# Substitutions in a nanobody designed against a histidine phosphatase family protein

The target is a histidine phosphatase family protein from Actinomycetota.

Target sequence: MLILVRHGRTGVNAGARLQGHMDAELDELGVEQARVTGEHLRARFPAARIITSPLVRAVDTAMSIGASAINDERFIELNYGDWDGLELSKVPRDEWQQWRRNPHFRPPGGETLVELDQRVRPALEELAEEARATDIIIVSHVSPIKSAVTWALGTGPESTWRMSLDRASICTIAIGPNGPALVSFNETGHLGHLRG

Starting nanobody, numbered sequentially along the chain: QVQLQESGGGLVQPGGSLRLSCAASGDIRRFSRMGWYRQSPGKQRELVATIRSSGIIQHVYSVKGRFTISRENAKNAWYLQMNSLKPEDTGVYYCHARDQRLRDSWGQGTQVTVSS

Structure prediction before any mutation:
Amino acid sequence: MLILVRHGRTGVNAGARLQGHMDAELDELGVEQARVTGEHLRARFPAARIITSPLVRAVDTAMSIGASAINDERFIELNYGDWDGLELSKVPRDEWQQWRRNPHFRPPGGETLVELDQRVRPALEELAEEARATDIIIVSHVSPIKSAVTWALGTGPESTWRMSLDRASICTIAIGPNGPALVSFNETGHLGHLRG
Amino acid sequence: QVQLQESGGGLVQPGGSLRLSCAASGDIRRFSRMGWYRQSPGKQRELVATIRSSGIIQHVYSVKGRFTISRENAKNAWYLQMNSLKPEDTGVYYCHARDQRLRDSWGQGTQVTVSS
């Protein structure tokens, strides 16, 4: 099974800033979210191997699950280019609307949602055969995890705007005879009062 | 520019203890994050423990309760106290620091061998 984990909360407390390749760290709540998520995943998937985005917020979340996480750059967050770190209110409204409508729209200096799929989906297909027999935990970010969900559903990147993923949430994808199937989406029950 | 130097590695019996030290050539208050990594033969370098400028500490699950990271700003140093050592803790230990501009500094590594 593929188990997709969004990293815990970072020091950006407004929640309205874009976090791309800037290497923001977990805050105190994020560390606690990572701890309880790690306990939950170790109990549920005791033999899983762990893959992580190279960004420290993902690495530190994976650290709470197990010691032997392997970095895979293909699961790094969307490159927001010049938008990285900006408050959403400072992104030009017309560019924001184009981005939501057009998966080929490129944030200046960044990557498109189509380009993100082109790195994430081949990585998932490489792992799919192993995931028939073993559990694989992937600690990543909103955009790569949504790409994995659309891959499992057989939809395009336009569907990502109809999805919400909470910090430290879990999605699960089974690999069956008919290909990938989304089993669960945005699980947060393990977080209890740490939701945020 | 900042140089990091590990010390305190060596050979130890299972169940024993070691204390690793990382000495920095400059003021460690400029770092946003300090840490320890290790690399076992034939494996990738893995994170062991971190301490943030805020004082937030994390240890990888496999060393929780056995290893403790700490720092001394006045000495421009941070430490890894390693207790209850196991053969699987054998490897080269690297200190690491990251500044607020996300630039990484690494030590040269110190060998830790836990021989049964």

All structures and effects on binding described here are computed estimates, and none has been tested by experiment.

## Mutant 1: Arg33Pro

Arg33Pro, in the binder's CDR1, underperforms the starting design in silico. The original arginine lies against target Glu25 and Val56 and forms a salt bridge with target Asp60. With proline, the model finds no reliable binding arrangement. Proline has neither the reach nor the charge to pair with Asp60, which probably matters, and it may also distort the loop.

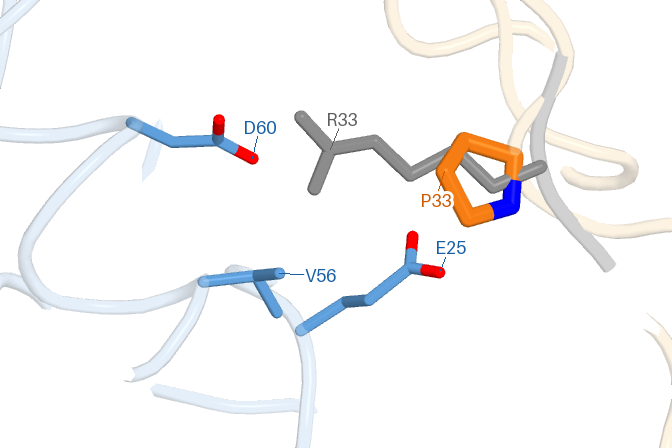
Arg33Pro overlaid on the earlier design's pose near target Glu25, Val56 and Asp60, with the old side chain gray, the new one orange and target residues blue. Throughout, dashed lines are the polar contacts of just the one model drawn; the text follows the consensus of the predictions, so the two can differ.

## Mutant 2: His59Ile

His59Ile, in CDR2, is expected to reduce affinity relative to the starting design. The histidine only grazes target Met63, yet the isoleucine mutant cannot be placed with confidence. So faint a contact does not explain the result.

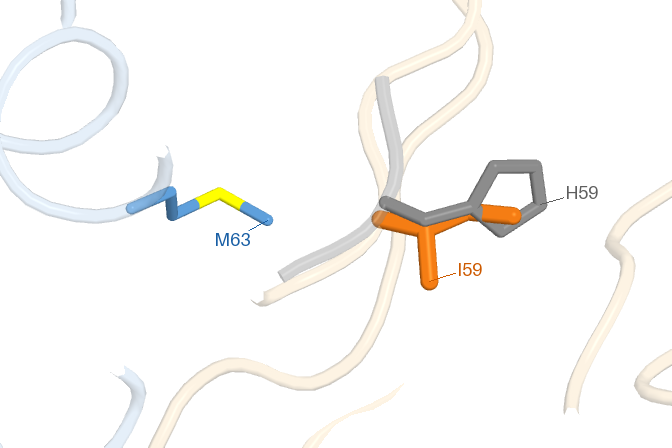
His59Ile beside target Met63.

## Mutant 3: Arg33Asn, Arg52Asp and His59Tyr

Combining Arg33Asn in CDR1 with Arg52Asp and His59Tyr in CDR2 gives a predicted loss against the starting design. Binder Arg33 pairs with target Asp60, and binder Arg52 pairs with both Asp60 and Glu25. The mutant removes both positive charges, introduces an aspartate beside this acidic patch and has no dependable pose. Repulsion is a plausible cause, but the three substitutions cannot be judged separately.

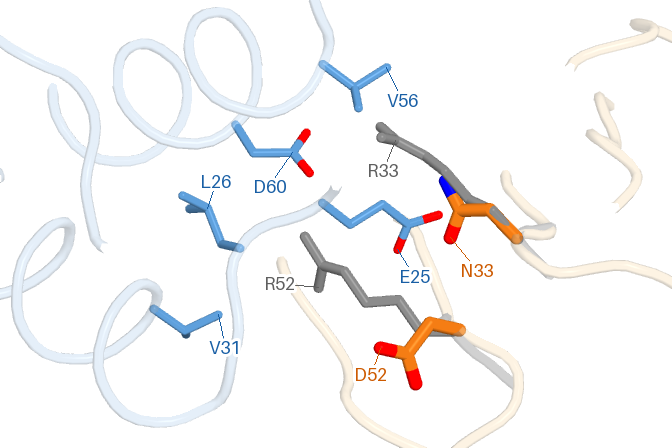
Arg52Asp and Arg33Asn overlaid on the earlier pose, with target Glu25, Leu26, Val31, Val56 and Asp60.

## Mutant 4: Arg98Tyr

With Arg98Tyr in CDR3, the binder underperforms the starting design in silico. The arginine forms a salt bridge with Asp23 in a target loop, whereas the tyrosine mutant's placement is uncertain. A neutral aromatic ring cannot supply that ion pair, suggesting that positive charge is useful here.

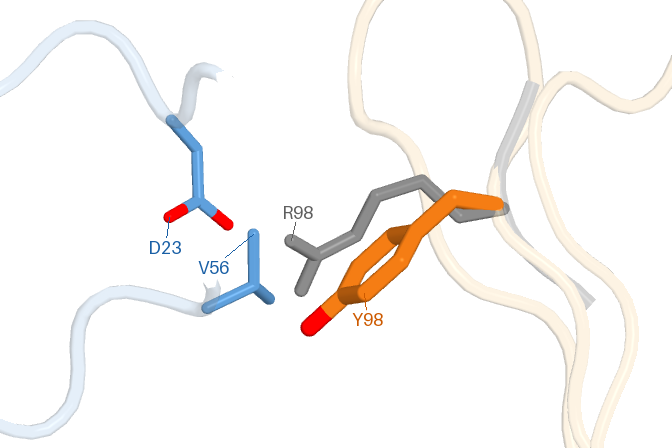
Arg98Tyr overlaid on the earlier pose near target Asp23 and Val56.

## Mutant 5: Arg98Lys, Gln100Glu and Leu102Ile

Three CDR3 substitutions, Arg98Lys, Gln100Glu and Leu102Ile, are together expected to enhance affinity over the starting design. Binder Lys98 keeps the salt bridge to target Asp23 and now also rests against that residue. Binder Leu102 used to touch Asp23, but Ile102 makes no persistent contact, and position 100 makes none before or after.

Lysine may fit beside the aspartate more easily than arginine does, although the gain can only be assigned to the group. All three substitutions carry forward in what is now the current lead.

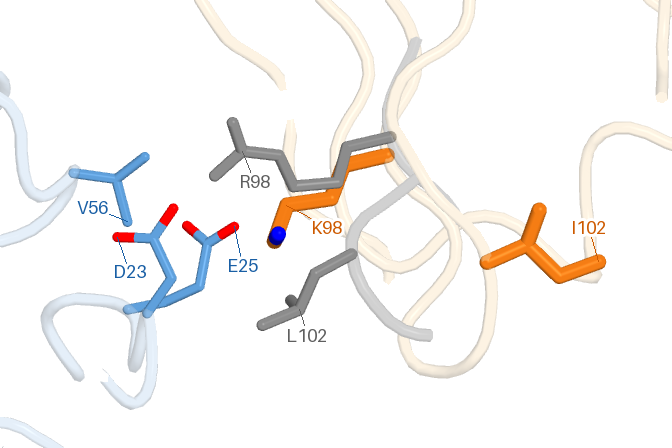
Arg98Lys and Leu102Ile with target Asp23, Glu25 and Val56.

## Mutant 6: Ile56Asp

Ile56Asp, in CDR2, brings a large predicted loss against the current lead. The binder's isoleucine sits against Glu28 in a target helix, and the aspartate mutant yields no trustworthy complex. Even a charged residue such as glutamate offers methylene groups for nonpolar packing. Aspartate probably gives up that packing, and it may add repulsion.

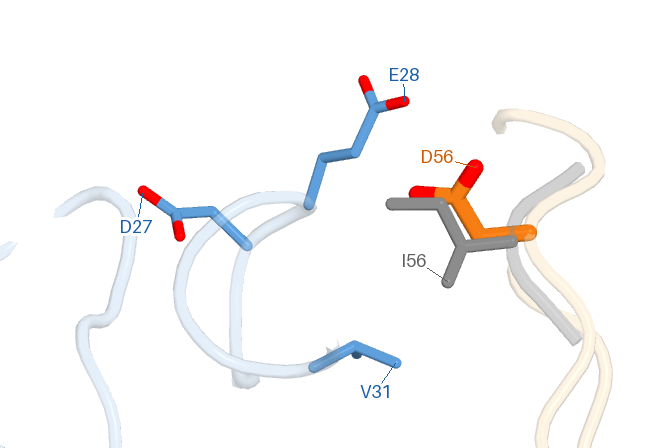
Ile56Asp overlaid on the earlier pose near target Asp27, Glu28 and Val31.

## Mutant 7: Ile56Asn

Ile56Asn also underperforms the current lead by a wide margin in silico. Where the binder's isoleucine lay against target Glu28, asparagine leaves the docking unresolved. Asparagine is about the size of aspartate but neutral, so charge repulsion cannot explain both results. Loss of isoleucine's branched, nonpolar surface is the likelier common cause.

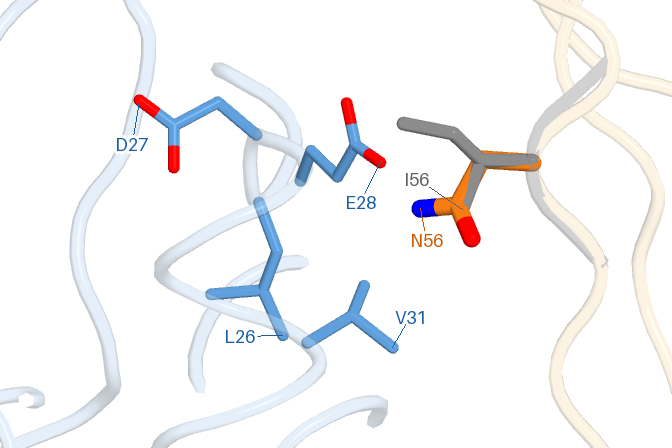
Ile56Asn overlaid on the earlier pose near target Leu26, Asp27, Glu28 and Val31.

## Mutant 8: Ser32Phe, Arg33Lys and His59Tyr

Ser32Phe and Arg33Lys in CDR1, together with His59Tyr in CDR2, are expected to reduce affinity sharply relative to the current lead. Binder Ser32 and His59 only brush target Glu25 and Met63, respectively, while Arg33 supplies the salt bridge to target Asp60. No convincing pose emerges for the mutant. Lysine keeps the charge but lacks arginine's broad, hydrogen-bonding guanidinium group. That difference could matter, as could either new aromatic ring.

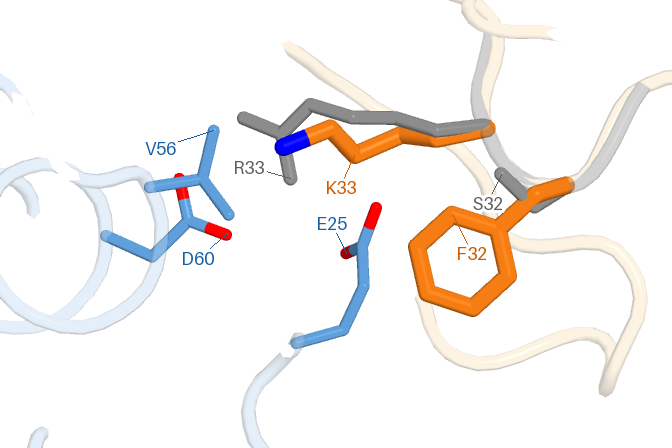
Arg33Lys and Ser32Phe overlaid on the earlier pose, with target Glu25, Val56 and Asp60.

## Mutant 9: Ser32Lys, Thr50Tyr and Lys98Arg

A large predicted loss against the current lead follows from Ser32Lys in CDR1, Thr50Tyr in CDR2 and Lys98Arg in CDR3. Binder Ser32 and Thr50 are small residues in marginal contact with target Glu25 and Asp60, respectively, and Lys98 pairs with target Asp23. The mutant has no well-defined position on the target. Since the starting design accommodated Arg98, crowding by the two larger side chains at 32 and 50 is a reasonable but unproven explanation.

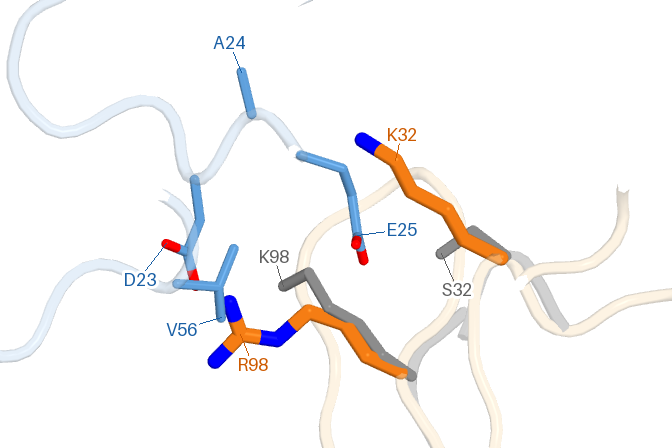
Lys98Arg and Ser32Lys overlaid on the earlier pose, with target Asp23, Ala24, Glu25 and Val56.

## Mutant 10: Ser32Val, Arg33Leu and Thr50Ile

The mutant carrying Ser32Val, Arg33Leu and Thr50Ile greatly underperforms the current lead in silico. These CDR1 and CDR2 positions face target Glu25 and Asp60, and all three become hydrocarbon side chains. The model cannot settle on a binding mode. Covering carboxylates without offering polar partners is generally costly, and leucine cannot replace the binder's Arg33 salt bridge. Both effects may contribute.

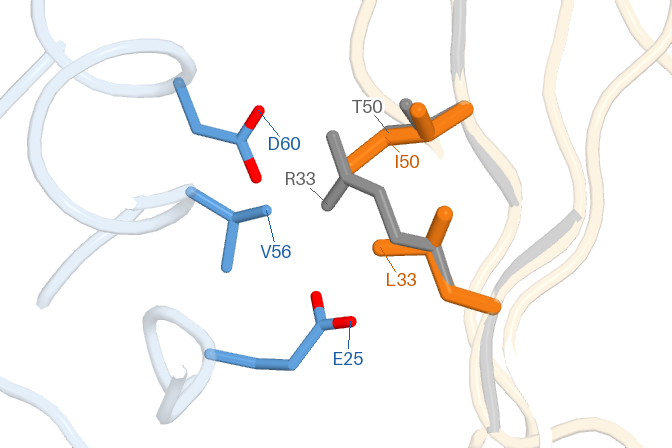
Arg33Leu and Thr50Ile overlaid on the earlier pose, with target Glu25, Val56 and Asp60.

## Mutant 11: Arg52Gln

Arg52Gln, in CDR2, is expected to enhance affinity greatly over the current lead. The arginine formed salt bridges with target Glu25 and Asp60. Glutamine gives up both, stays packed against Glu25 and makes a hydrogen bond to the backbone of target Leu26. Nearby, binder Ile56 gains a contact with target Asp27.

Salt bridges need not be a net benefit, because charged groups must shed water to form them. With binder Arg33 already serving Asp60, a second arginine may have been redundant, and the shorter, neutral amide may let CDR2 sit more snugly. Gln52 joins the current lead.

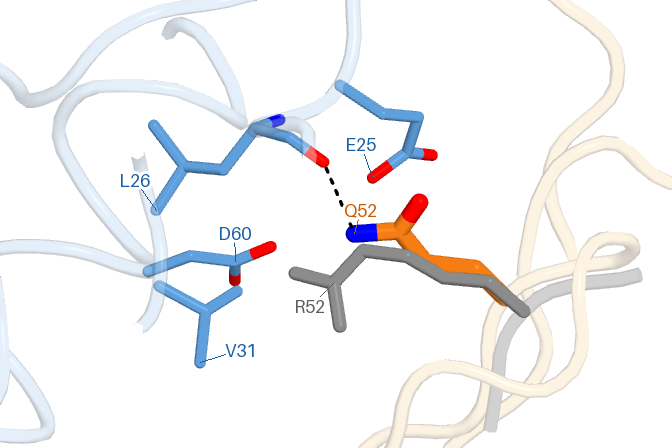
Arg52Gln with target Glu25, Leu26, Val31 and Asp60.

## Mutant 12: Gln58Pro

Gln58Pro, also in CDR2, gives a predicted gain over the current lead. The glutamine touched target Val31 and Met63 and hydrogen-bonded to the backbone of target Asp60. Proline loses that bond and instead nestles against Val31 and Asp60. Its neighbors change too: binder His59 gains a hydrogen bond involving backbone with target Ser64, and binder Ser62 meets target Ala67, while binder Val60 loses contact with Met63.

The compact, rigid ring may hold this stretch in a shape that suits the target's helices. Pro58 is kept in the current lead.

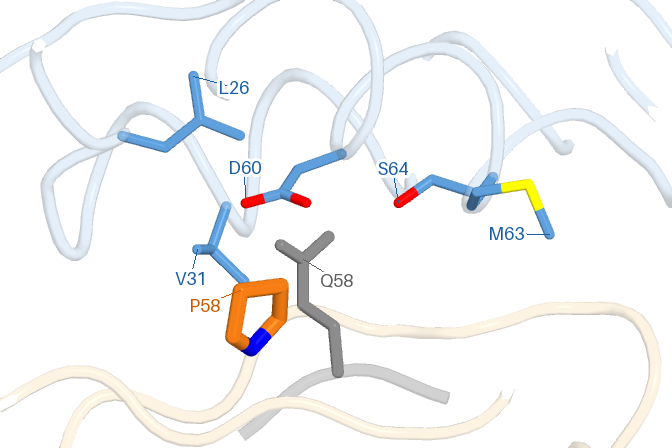
Gln58Pro with target Leu26, Val31, Asp60, Met63 and Ser64.

## Mutant 13: Gln52Ala, Ile57Thr and Lys98Arg

Gln52Ala and Ile57Thr in CDR2, with Lys98Arg in CDR3, fall far short of the current lead in silico. Binder Ala52 still touches target Glu25 but cannot make the hydrogen bond to the target's Leu26 backbone. Binder Thr57 loses isoleucine's light contact with target Val31. Binder Arg98 keeps the salt bridge to target Asp23 without lysine's packing, and framework Leu47 loses contact with target Met63.

The result is consistent with the Gln52 hydrogen bond being valuable, but several contacts disappear together and no single substitution can be blamed.

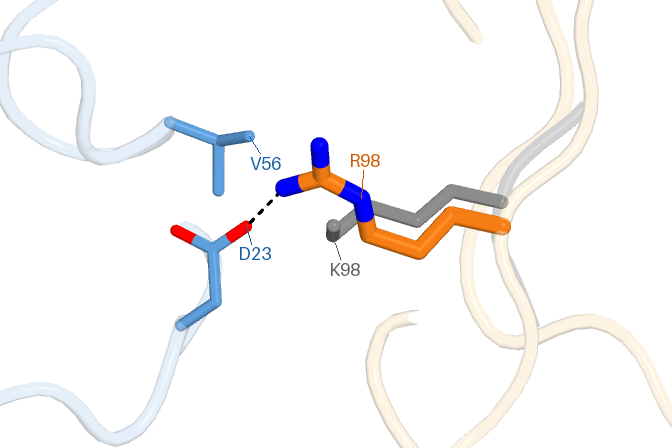
Lys98Arg near target Asp23 and Val56.

## Mutant 14: Arg33Tyr

For Arg33Tyr, the predicted loss against the current lead is large. By this stage, binder Arg33 forms salt bridges with both target Glu25 and Asp60, besides lying against Glu25 and Val56. Tyrosine packs against Val56 and Asp60 and hydrogen-bonds to Asp60, but no longer engages Glu25. Framework Gln44 also picks up a contact with target Ile70. A neutral hydroxyl appears to be a poor replacement for a charged group that serves two carboxylates, even with these added contacts.

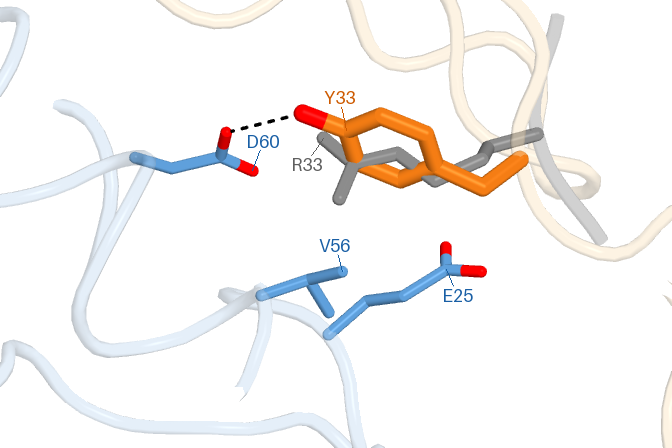
Arg33Tyr with target Glu25, Val56 and Asp60.

## Mutant 15: Arg33Tyr, Ile56Val and His59Asn

Arg33Tyr combined with the CDR2 substitutions Ile56Val and His59Asn is expected to bind far more weakly than the current lead. In the lead, binder Ile56 rests on target Asp27 and Glu28, and His59 lies against target Arg35 while keeping its hydrogen bond with Ser64. The mutant's placement is unreliable. Smaller side chains could weaken both packing contacts, but Arg33Tyr alone already gives a large loss, so their contribution is unclear.

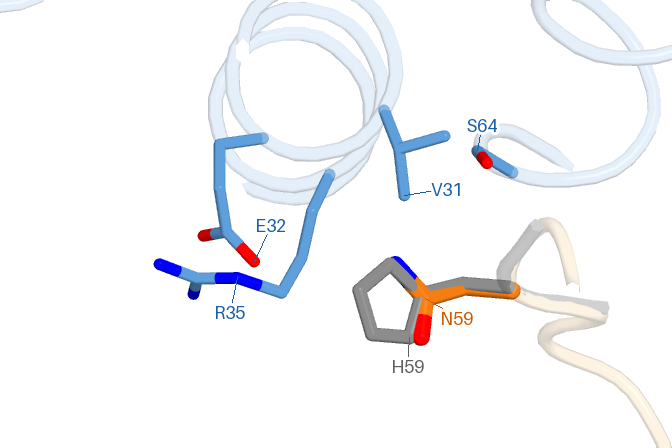
His59Asn with target Val31, Glu32, Arg35 and Ser64.

## Mutant 16: Ile57Thr, Pro58Lys and Lys98Arg

Against the current lead, Ile57Thr, Pro58Lys and Lys98Arg together underperform severely in silico. Binder Ile57 skims target Val31, Pro58 fits against target Val31 and Asp60, and Lys98 pairs with target Asp23. The model offers no credible complex for the mutant. A long, flexible lysine might disturb the fit that proline provides. However, the other two substitutions also occur in Mutant 13 and could share responsibility.

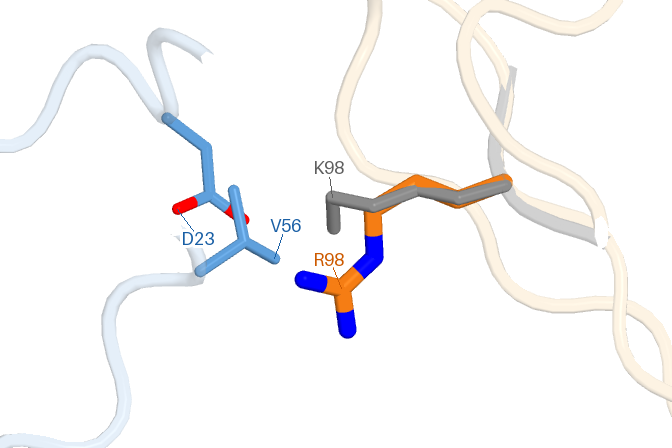
Lys98Arg overlaid on the earlier pose near target Asp23 and Val56.

## Mutant 17: Arg33Ser

Arg33Ser is expected to reduce affinity markedly compared with the current lead. The binder's serine retains only a glancing contact with target Glu25, losing both salt bridges and the packing against target Val56. Together with the proline and tyrosine results, this suggests that the site needs both length and positive charge.

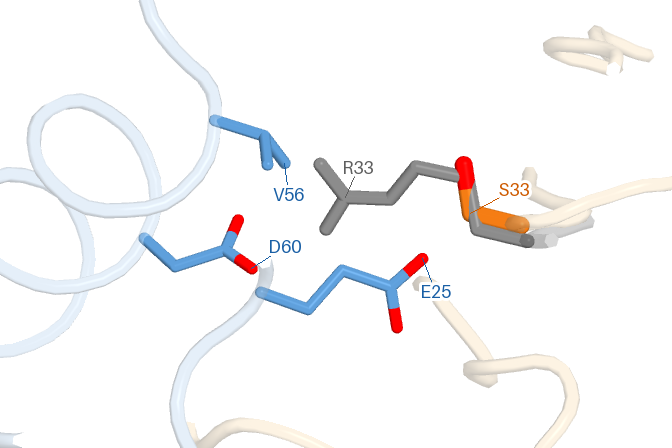
Arg33Ser with target Glu25, Val56 and Asp60.

## The best design and what the target favors

The best design is Mutant 12, which carries Arg52Gln, Gln58Pro, Arg98Lys, Gln100Glu and Leu102Ile. It far outperforms the starting design in silico, and its interface is modeled with confidence.

Final sequence: QVQLQESGGGLVQPGGSLRLSCAASGDIRRFSRMGWYRQSPGKQRELVATIQSSGIIPHVYSVKGRFTISRENAKNAWYLQMNSLKPEDTGVYYCHAKDERIRDSWGQGTQVTVSS

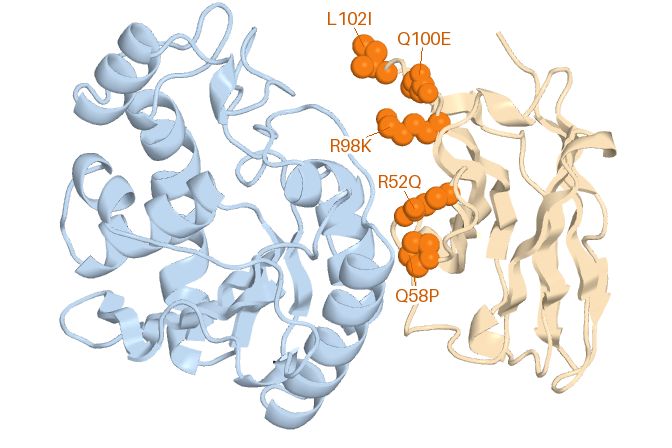
The whole final complex, with the target pale blue, the binder pale orange and the side chains that differ from the start shown as orange spheres.

The predictions favor positive charge at two binder positions. Arg33 pairs with target Glu25 and Asp60 while lying against Val56, and every mutant that replaces it fares worse. Lys98 pairs with target Asp23, although its advantage over arginine is never tested alone.

In CDR2, the predictions favor close fit. Neutral Gln52 reaches the backbone of target Leu26, nonpolar Ile56 covers target Asp27 and Glu28, and compact Pro58 sits against target Val31 and Asp60. Binder His59, which meets target Arg35 and Ser64, is best retained.

The framework completes the modeled interface, though none of these positions is varied. Binder Leu47 touches target Met63, and Ser62 touches target Ala67. Binder Tyr61 lies against target Arg42, Ser64 and Gly66 and shares a backbone hydrogen bond with Met63.

The predictions argue against neutral residues at binder position 33, tyrosine at 98, small polar residues at 56 and isoleucine at 59. Larger side chains at 32 and 50 also look unpromising, though they appear only in combinations. Finally, the acidic surface does not reward every positive charge: at position 52, an amide that bonds to the target's backbone is predicted to serve much better than an arginine with two salt bridges.